The target was a GrlR family regulatory protein from Falsirhodobacter.

Target sequence: MIEGLYHAHFSTDKDQGDGVAYLQDGKLHGGDSAMYYRGTYSVDGDRFEADLEVGCHTENTPITSITGAEVARHKISGTVDGEKVVCKAQTDQSPSVELDLVLTPIA

Starting nanobody, numbered sequentially along the chain: QVQLVESGGGLVQPRGSLRLSCAASGFSISIYFVSWYRQAPGKEREMVSTITTNGGSTNYSDSVKGRFTISRDNAKNTVYLHMNSLKPEDTAVYYCNAKAPGMNPWGQGTQVTVSS

Modelled complex:
Amino acid sequence: MIEGLYHAHFSTDKDQGDGVAYLQDGKLHGGDSAMYYRGTYSVDGDRFEADLEVGCHTENTPITSITGAEVARHKISGTVDGEKVVCKAQTDQSPSVELDLVLTPIA
Amino acid sequence: QVQLVESGGGLVQPRGSLRLSCAASGFSISIYFVSWYRQAPGKEREMVSTITTNGGSTNYSDSVKGRFTISRDNAKNTVYLHMNSLKPEDTAVYYCNAKAPGMNPWGQGTQVTVSS
């Protein structure tokens, strides 16, 4: 699996969106226009796994006493398929709802 | 097809109560952080309350803390804002906003008017 910058494509059967992620040294950092993602990943053969914290980065507003990031945890499992990683993501709190994720290297 | 629809707004007297609903259609709200915002005429849009995907963590602006309660019912694909002890300064259009990685839909808003 190539380390570096990836395009992240998220989808459900009804909605989709895009972000970016940087993967290096077992660490993932990324985001989109509203959310950040950070956490760890591992690759064993063609098996990809990650554990991410996902939170808001710009919509925390004048609640100064409670501006600590509320976060969701996503568990990601997928397969390295050529240069791409094809994944599913689930929150720990709603594991029956899956979010599809495709990571594609940005050349 | 992906929509958030707010409802439950209206005219209410001071110290009254309302329940706003934010119903998601075309997608599952369960993976989204959901926030209520409001905007009064001539003022900036402000965040009112936020609830996490699991519903266990909630945040409120200081102006509404203790009076408003956000909750979610993922089985009904809906988020609620219970507003108690309403004041004329709570008069605004209330918007629902949902956030997940790469996805950030908004509703069209519902008017809340507290008579003075």
């Amino acid at each position: 699996m190539i380390e570096g910058l990836y395009h992240a494509h998220f989808s459900t059967d009804k909605d989709q969106g895009d972000g970016v992620a940087y993967l290096q040294d077992g660490k993932l950092h990324g985001g989109d226009s509203a959310m950040y993602y950070r956490g760890t990943y591992s690759v064993d053969g063609d098996r990809f796994e990650a554990d991410l914290e996902v939170g808001c980065h710009t919509e925390n507003t004048p609640i100064t006493s409670i501006t600590g990031a509320e976060v969701a945890r996503h568990k990601i499992s997928g397969t390295v398929d050529g240069e791409k990683v094809v994944c599913k993501a689930q929150t720990d709190q709603s594991p029956s709802v899956e979010l599809d994720l495709v990571l594609t290297p940005i050349a | 097809q992906v929509q958030l629809v707010e409802s439950g707004g209206g005219l209410v007297q001071p110290r009254g109560s309302l329940r706003l609903s934010c119903a998601a259609s075309g997608f599952s709200i369960s993976i989204y952080f959901v926030s209520w915002y409001r905007q009064a005429p001539g003022k900036e849009r402000e965040m009112v309350s936020t609830i996490t995907t699991n519903g266990g963590s909630t945040n409120y602006s200081d102006s509404v803390k203790g009076r408003f309660t956000i909750s979610r019912d993922n089985a009904k694909n809906t988020v609620y804002l219970h507003m108690n002890s309403l004041k004329p300064e709570d008069t605004a259009v209330y918007y629902c906003n949902a956030k997940a990685p790469g996805m950030n839909p908004w509703g069209q808003g519902t008017q809340v008017t507290v008579s003075s």

The structures and outcomes that follow were computed rather than measured, and remain unverified predictions.

## Trial 1: positions 57 and 101

We began with two substitutions in the binder, p.Ser57Arg in CDR2 and p.Pro101Ile in CDR3. The predicted hold on the target was neither tighter nor looser than that of the template, our best design so far, so neither was kept.

Ser57 had rested against the target's Glu70, whereas arginine lay against target Ala69 and hydrogen-bonded to the backbone of Gly68. Isoleucine met the same target residues as proline: Phe10, Tyr37 and Val54. One nonpolar side chain had apparently stood in for another on this hydrophobic patch.

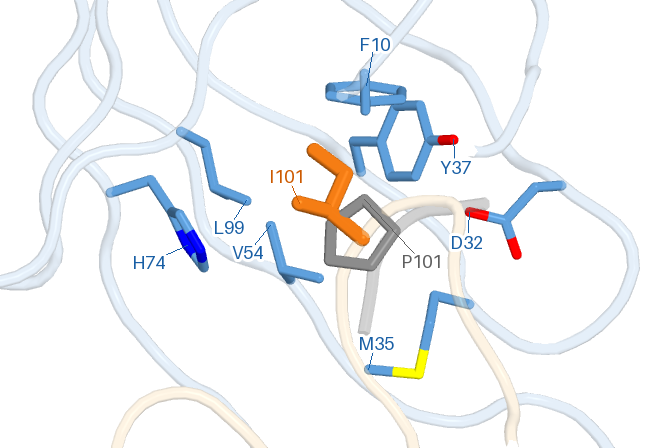
Close-up of p.Pro101Ile near target Phe10, Tyr37 and Val54, with the old side chain gray, the new one orange and the target's residues blue. These views use one predicted model apiece and draw its polar contacts as dashes; a bond that most other predictions lack is treated as absent in the text.

## Trial 2: positions 59 and 99

Next came p.Asn59Trp in CDR2 with p.Lys99Tyr in CDR3. Predicted affinity was reduced, and the template stayed.

The binder's Asn59 had only grazed target Ile66 and Glu70, while its Lys99 had lain along target Ala34, Met35 and Cys56. The variant could not be placed reliably, so we had no new contacts to inspect. Either aromatic ring might have been too bulky for its site.

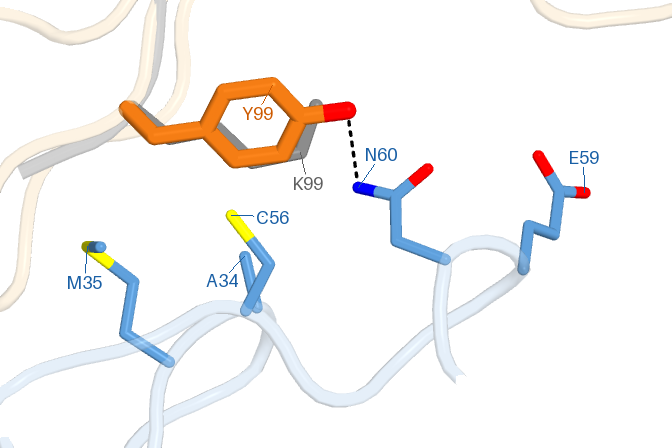
Close-up of p.Lys99Tyr with target Ala34, Met35, Cys56 and Glu59.

## Trial 3: positions 99 and 100

Here p.Lys99Tyr was paired with its CDR3 neighbour, p.Ala100Ile. The change seemed to hurt predicted binding, and was dropped.

Binder Ala100 had sat just within reach of target Asp32 and Met35, and no dependable arrangement emerged for the variant. Tyrosine at 99 was common to both setbacks, suggesting that a rigid ring was a poor replacement for lysine's flexible, charged chain. It was never tested alone, however.

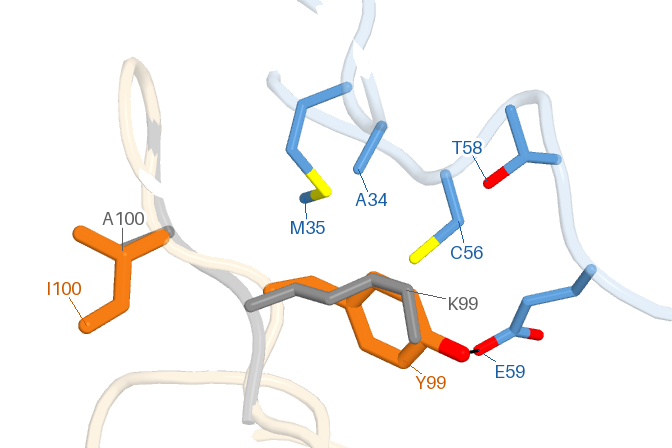
Close-up of p.Lys99Tyr and p.Ala100Ile with target Ala34, Met35 and Cys56.

## Trial 4: position 26

The complex carrying p.Gly26Trp, in CDR1, was predicted to be about as tight as the template's, which we retained.

Glycine had scarcely reached the target's Lys14. Tryptophan settled against it, as did the binder's framework residue Val2. Aromatic rings can pack along a lysine's hydrocarbon stem, but this extra contact with a target loop evidently added little.

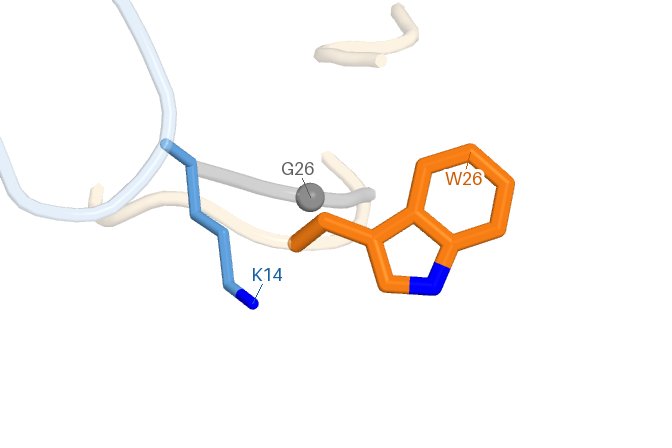
Close-up of p.Gly26Trp with target Lys14.

## Trial 5: positions 26 and 32

The substitutions were p.Gly26Tyr and p.Tyr32Lys, both in CDR1. The modelled grip on the target was looser, and both were discarded.

Binder Tyr32 had hydrogen-bonded to target Asp15. Lysine might in principle have paired with that acid, but the variant's position was left uncertain. Since 26 had already accommodated a larger ring, losing Tyr32 was the likelier cause, though the pair could not settle it.

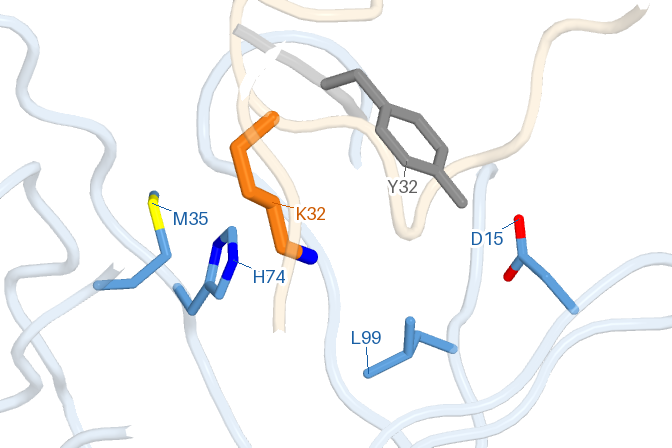
Close-up of p.Tyr32Lys with target Asp15, Met35, His74 and Leu99.

## Trial 6: position 57

After p.Ser57Gly in CDR2, predicted affinity improved, and this variant became the template.

Serine's packing against target Glu70 gave way to glycine's light contact with target Ile63, Thr64, Ser65 and Ala69. The binder's Phe33 exchanged Glu70 for target Ile63, its Thr52 also reached Ile63, and its Thr53 hydrogen-bonded to target Gln93. Glycine's backbone freedom may have let CDR2 settle against the Ile63 loop. Simple crowding was a weaker explanation, since arginine had been tolerated here.

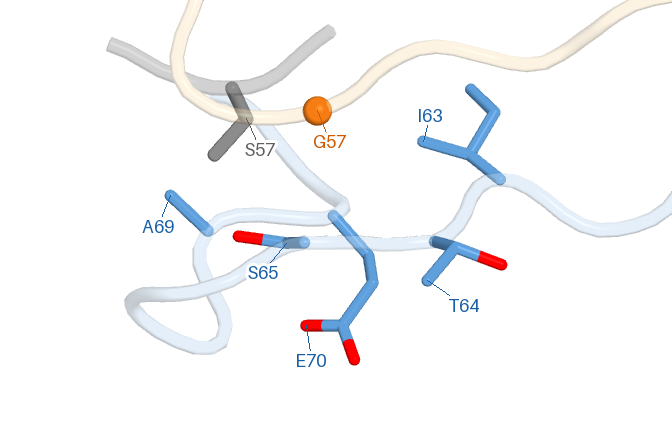
Close-up of p.Ser57Gly with target Ile63, Thr64, Ser65, Ala69 and Glu70.

## Trial 7: positions 56 and 103

We then had p.Gly56Asp in CDR2 with p.Met103Ile in CDR3. The change seemed to help predicted binding, and both were carried forward.

Asp56 kept glycine's backbone hydrogen bond to target Ser65 and added a backbone-to-backbone bond with target Ile66. Ile103 stayed against target Asp15 and Gln16, trading Leu99 for Ser11. Elsewhere, binder Thr50 met target Glu59 and binder Lys99 hydrogen-bonded to target Thr58, while the binder's Thr52 lost target Glu70 and its Thr53 lost the bond to target Gln93. Closer backbone pairing was a plausible benefit, but neither substitution could be credited separately.

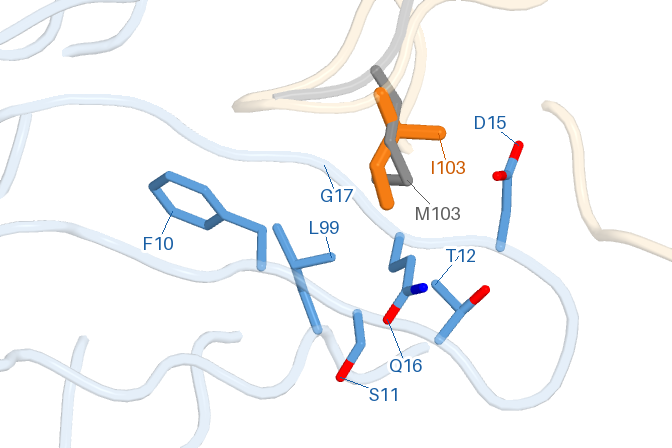
Close-up of p.Met103Ile with target Ser11, Asp15, Gln16 and Leu99.

## Trial 8: positions 57 and 58

With p.Gly57Gln and p.Thr58Leu in CDR2, the complex was predicted to be far less tight than the template's. Neither was kept.

Binder Gly57 had skimmed target Ile63, Thr64 and Ser65, and binder Thr58 had paired its backbone with that of Thr64. The variant found no convincing fit. Giving up glycine's flexibility may have disturbed this pairing, although leucine could also have contributed.

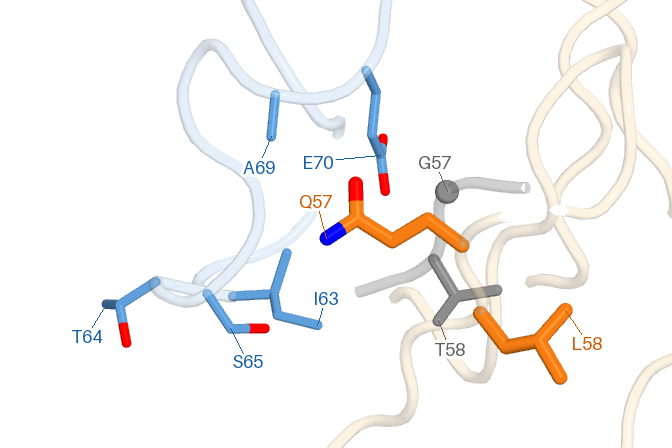
Close-up of p.Gly57Gln and p.Thr58Leu with target Ile63, Thr64 and Ser65.

## Trial 9: positions 52 and 101

This trial combined p.Thr52Leu in CDR2 with p.Pro101Glu in CDR3. The predicted hold was much looser, so the template stood.

Binder Thr52 had touched target Ile63, and binder Pro101 had nestled among target Phe10, Tyr37, Val54 and Leu99. No trustworthy complex emerged. Burying a carboxylate in that hydrophobic patch would be costly, which fitted the earlier tolerance of isoleucine, but a larger residue at 52 was also suspect.

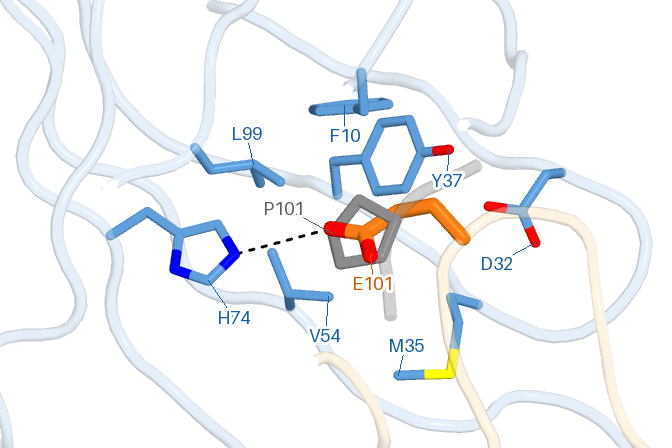
Close-up of p.Pro101Glu with target Phe10, Tyr37, Val54 and Leu99.

## Trial 10: position 58

Predicted affinity after p.Thr58Met in CDR2 was essentially unchanged, and the substitution was not adopted.

Methionine made the same backbone-to-backbone hydrogen bond with target Thr64 as threonine had. Because the main chain supplied that bond, the side chain presumably had some latitude.

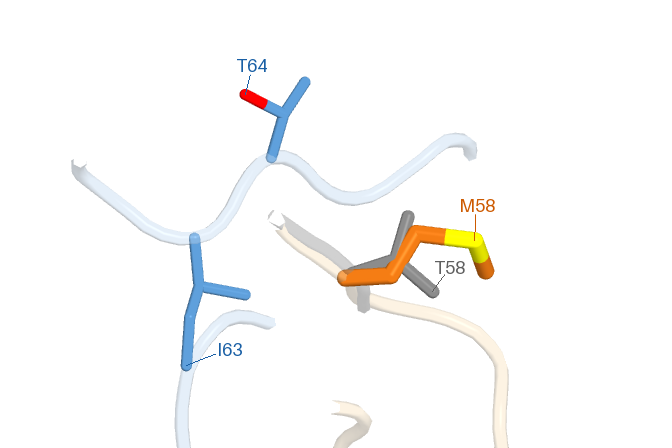
Close-up of p.Thr58Met with target Ile63 and Thr64.

## Trial 11: position 31

The substitution p.Ile31Met, in CDR1, seemed to hurt predicted binding badly, and we kept the template.

Isoleucine had fitted against target Thr91 and Val97; with methionine, the binder's placement became unreliable. Both residues are hydrophobic, so shape probably mattered: isoleucine is compact and branched, methionine longer and more flexible. This time a single substitution accounted for the loss.

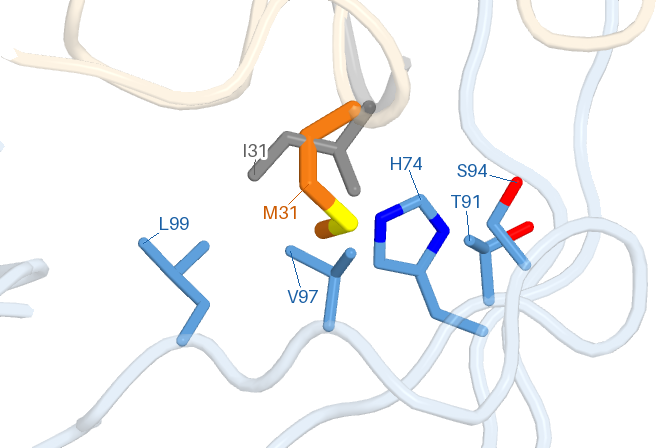
Close-up of p.Ile31Met with target Thr91, Val97 and Leu99.

## Trial 12: positions 30 and 52

The variant with p.Ser30Ile in CDR1 and p.Thr52Val in CDR2 was expected to bind much less tightly than the template, and was set aside.

Binder Ser30 had hydrogen-bonded to target Ser94, and binder Thr52 had leaned on target Ile63. Each substitution removed a hydroxyl, and no credible binding arrangement remained. Valine nearly matches threonine in shape, so lost polarity at either site, or added bulk at 30, could have been responsible.

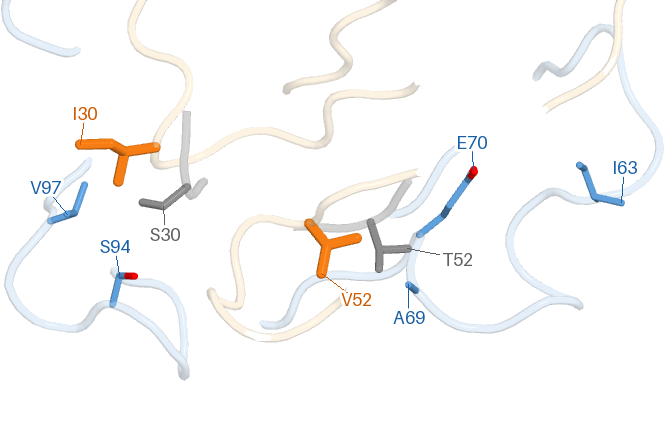
Close-up of p.Ser30Ile and p.Thr52Val with target Ile63 and Ser94.

## Trial 13: position 53

The substitution was p.Thr53Asp, in CDR2. The modelled hold was tighter, giving us a new template.

Threonine had only brushed target Ala72 and Gln93, and aspartate did much the same, also approaching target Thr91. Further away, binder Pro101 gained contact with target His74, while binder Lys99 left target Cys56. The binder may have shifted a little, but these contacts did not clearly explain the gain.

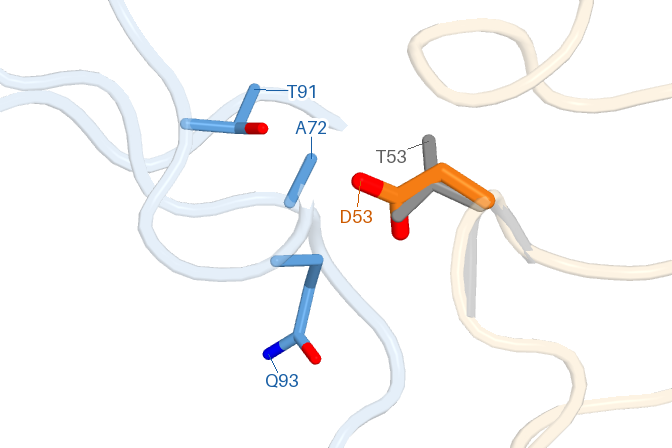
Close-up of p.Thr53Asp with target Ala72, Thr91 and Gln93.

## Trial 14: position 58

On the updated template, p.Thr58Met returned. Predicted affinity stayed about the same, and threonine was retained.

Methionine preserved the backbone pairing with target Thr64, though a further hydrogen bond to that residue disappeared. Binder Asp56 lost a bond to target Thr67, and binder Val2 gained contact with target Asp15. Once more, the main-chain pairing appeared to be what counted at 58.

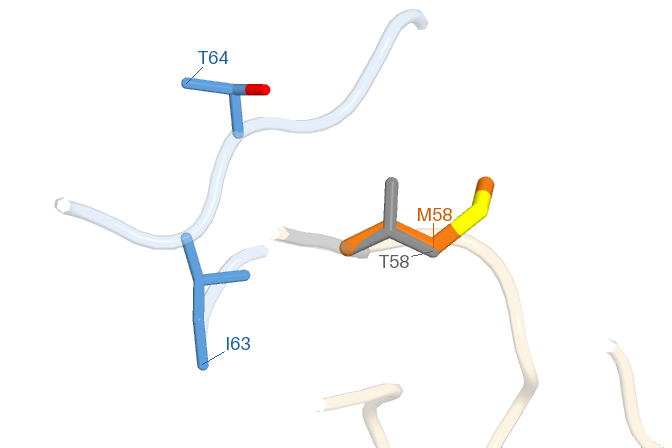
Close-up of p.Thr58Met with target Ile63 and Thr64.

## Trial 15: positions 33 and 58

Together, p.Phe33Leu in CDR1 and p.Thr58Lys in CDR2 seemed to do severe harm to predicted binding. Both were left behind.

The binder's Phe33 had spanned target Met35, Cys56, Ile63, Val71 and Ala72, and its Thr58 had bonded to target Thr64. The variant could not be positioned with any assurance. Leucine probably covered that broad, nonpolar surface less well than a ring. Position 58 had accepted methionine, although lysine's charge remained a possible culprit.

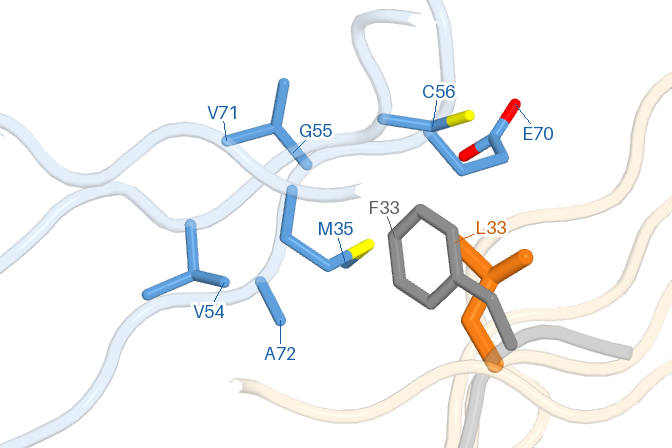
Close-up of p.Phe33Leu with target Met35, Cys56, Val71 and Ala72.

## Trial 16: positions 26 and 54

The complex with p.Gly26Ser in CDR1 and p.Asn54Gly in CDR2 was predicted to be tighter than the template's, and both were carried forward.

Serine, like glycine before it, hardly reached target Lys14. Removing the asparagine reduced packing on target Gln93 to a glancing contact. Binder Ser30 gained a backbone hydrogen bond to target Ser94, and binder Asp53 settled against target Ala72, though it also neared the like-charged target Asp92. A smaller residue at 54 may have allowed a closer approach, but the substitutions were not separated.

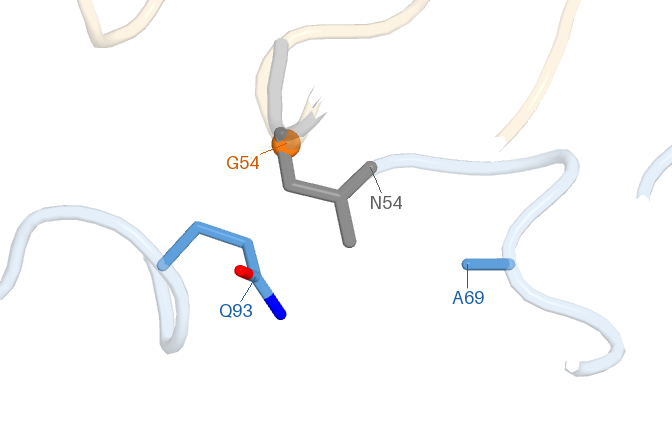
Close-up of p.Asn54Gly with target Ala69 and Gln93.

## Trial 17: position 54

With p.Gly54Ser in CDR2, the predicted hold was neither tighter nor looser, and glycine stayed.

Serine restored packing on target Gln93, and binder Asn104 reached target Ala34. Binder Ser30 lost its backbone bond to target Ser94, while binder Asp53 moved clear of target Asp92. These gains and losses may have cancelled.

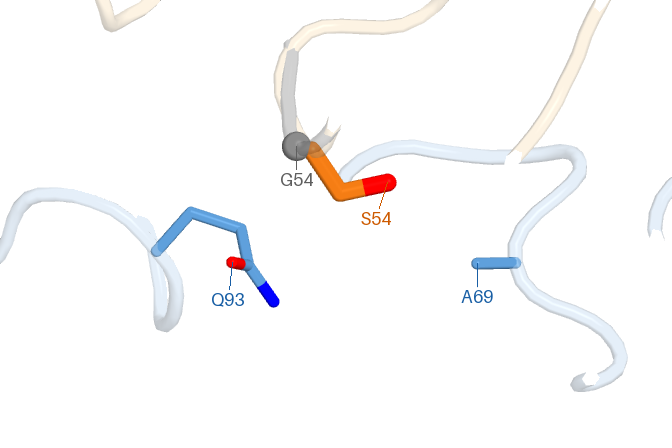
Close-up of p.Gly54Ser with target Ala69 and Gln93.

## The resulting design

The overall best came from trial 16, carrying p.Gly26Ser, p.Thr53Asp, p.Asn54Gly, p.Gly56Asp, p.Ser57Gly and p.Met103Ile. It was predicted to bind far better than the starting nanobody, with a confidently modelled interface.

Final sequence: QVQLVESGGGLVQPRGSLRLSCAASSFSISIYFVSWYRQAPGKEREMVSTITDGGDGTNYSDSVKGRFTISRDNAKNTVYLHMNSLKPEDTAVYYCNAKAPGINPWGQGTQVTVSS

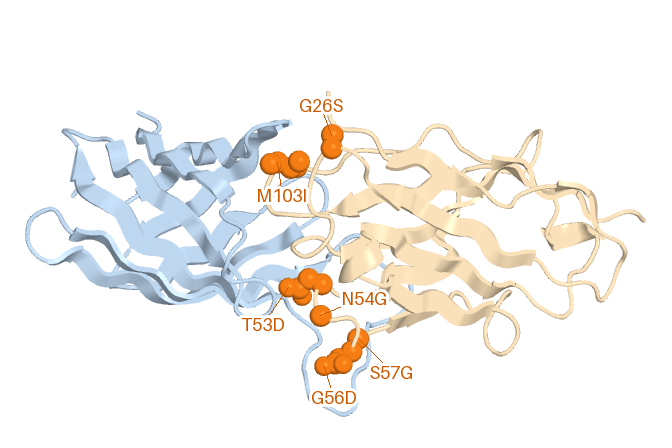
The whole final complex, with the target pale blue, the binder pale orange and side chains that differ from the start as orange spheres.

## What this target wanted

The predictions favored a binder with well-fitted nonpolar anchors: branched Ile31 against target Thr91 and Val97, aromatic Phe33 across target Met35, Cys56, Ile63, Val71 and Ala72, and proline, or possibly isoleucine, at 101 against target Phe10, Tyr37 and Val54. Around these, binder Ser30 hydrogen-bonded to target Ser94, binder Lys99 formed a salt bridge with target Glu59, and the backbone of binder Gly102 bonded to target Asp32.

In CDR2, they favored glycine at 57 and aspartate at 53, each supported by a single substitution, with backbone bonds from binder positions 56 and 58 to target Ser65 and Thr64. Asp56 and Ile103 were supported only as a pair, as were Ser26 and Gly54. Position 54 accepted glycine or serine, and 58 threonine or methionine, while extra bulk at 26 brought no predicted gain.

The clearest thing to avoid was methionine at 31. On the weaker evidence of paired substitutions, the predictions also argued against charge at 101, tyrosine at 99, a smaller side chain at 33, glutamine at 57, and removing the binder's hydroxyl-bearing Ser30, Tyr32 or Thr52.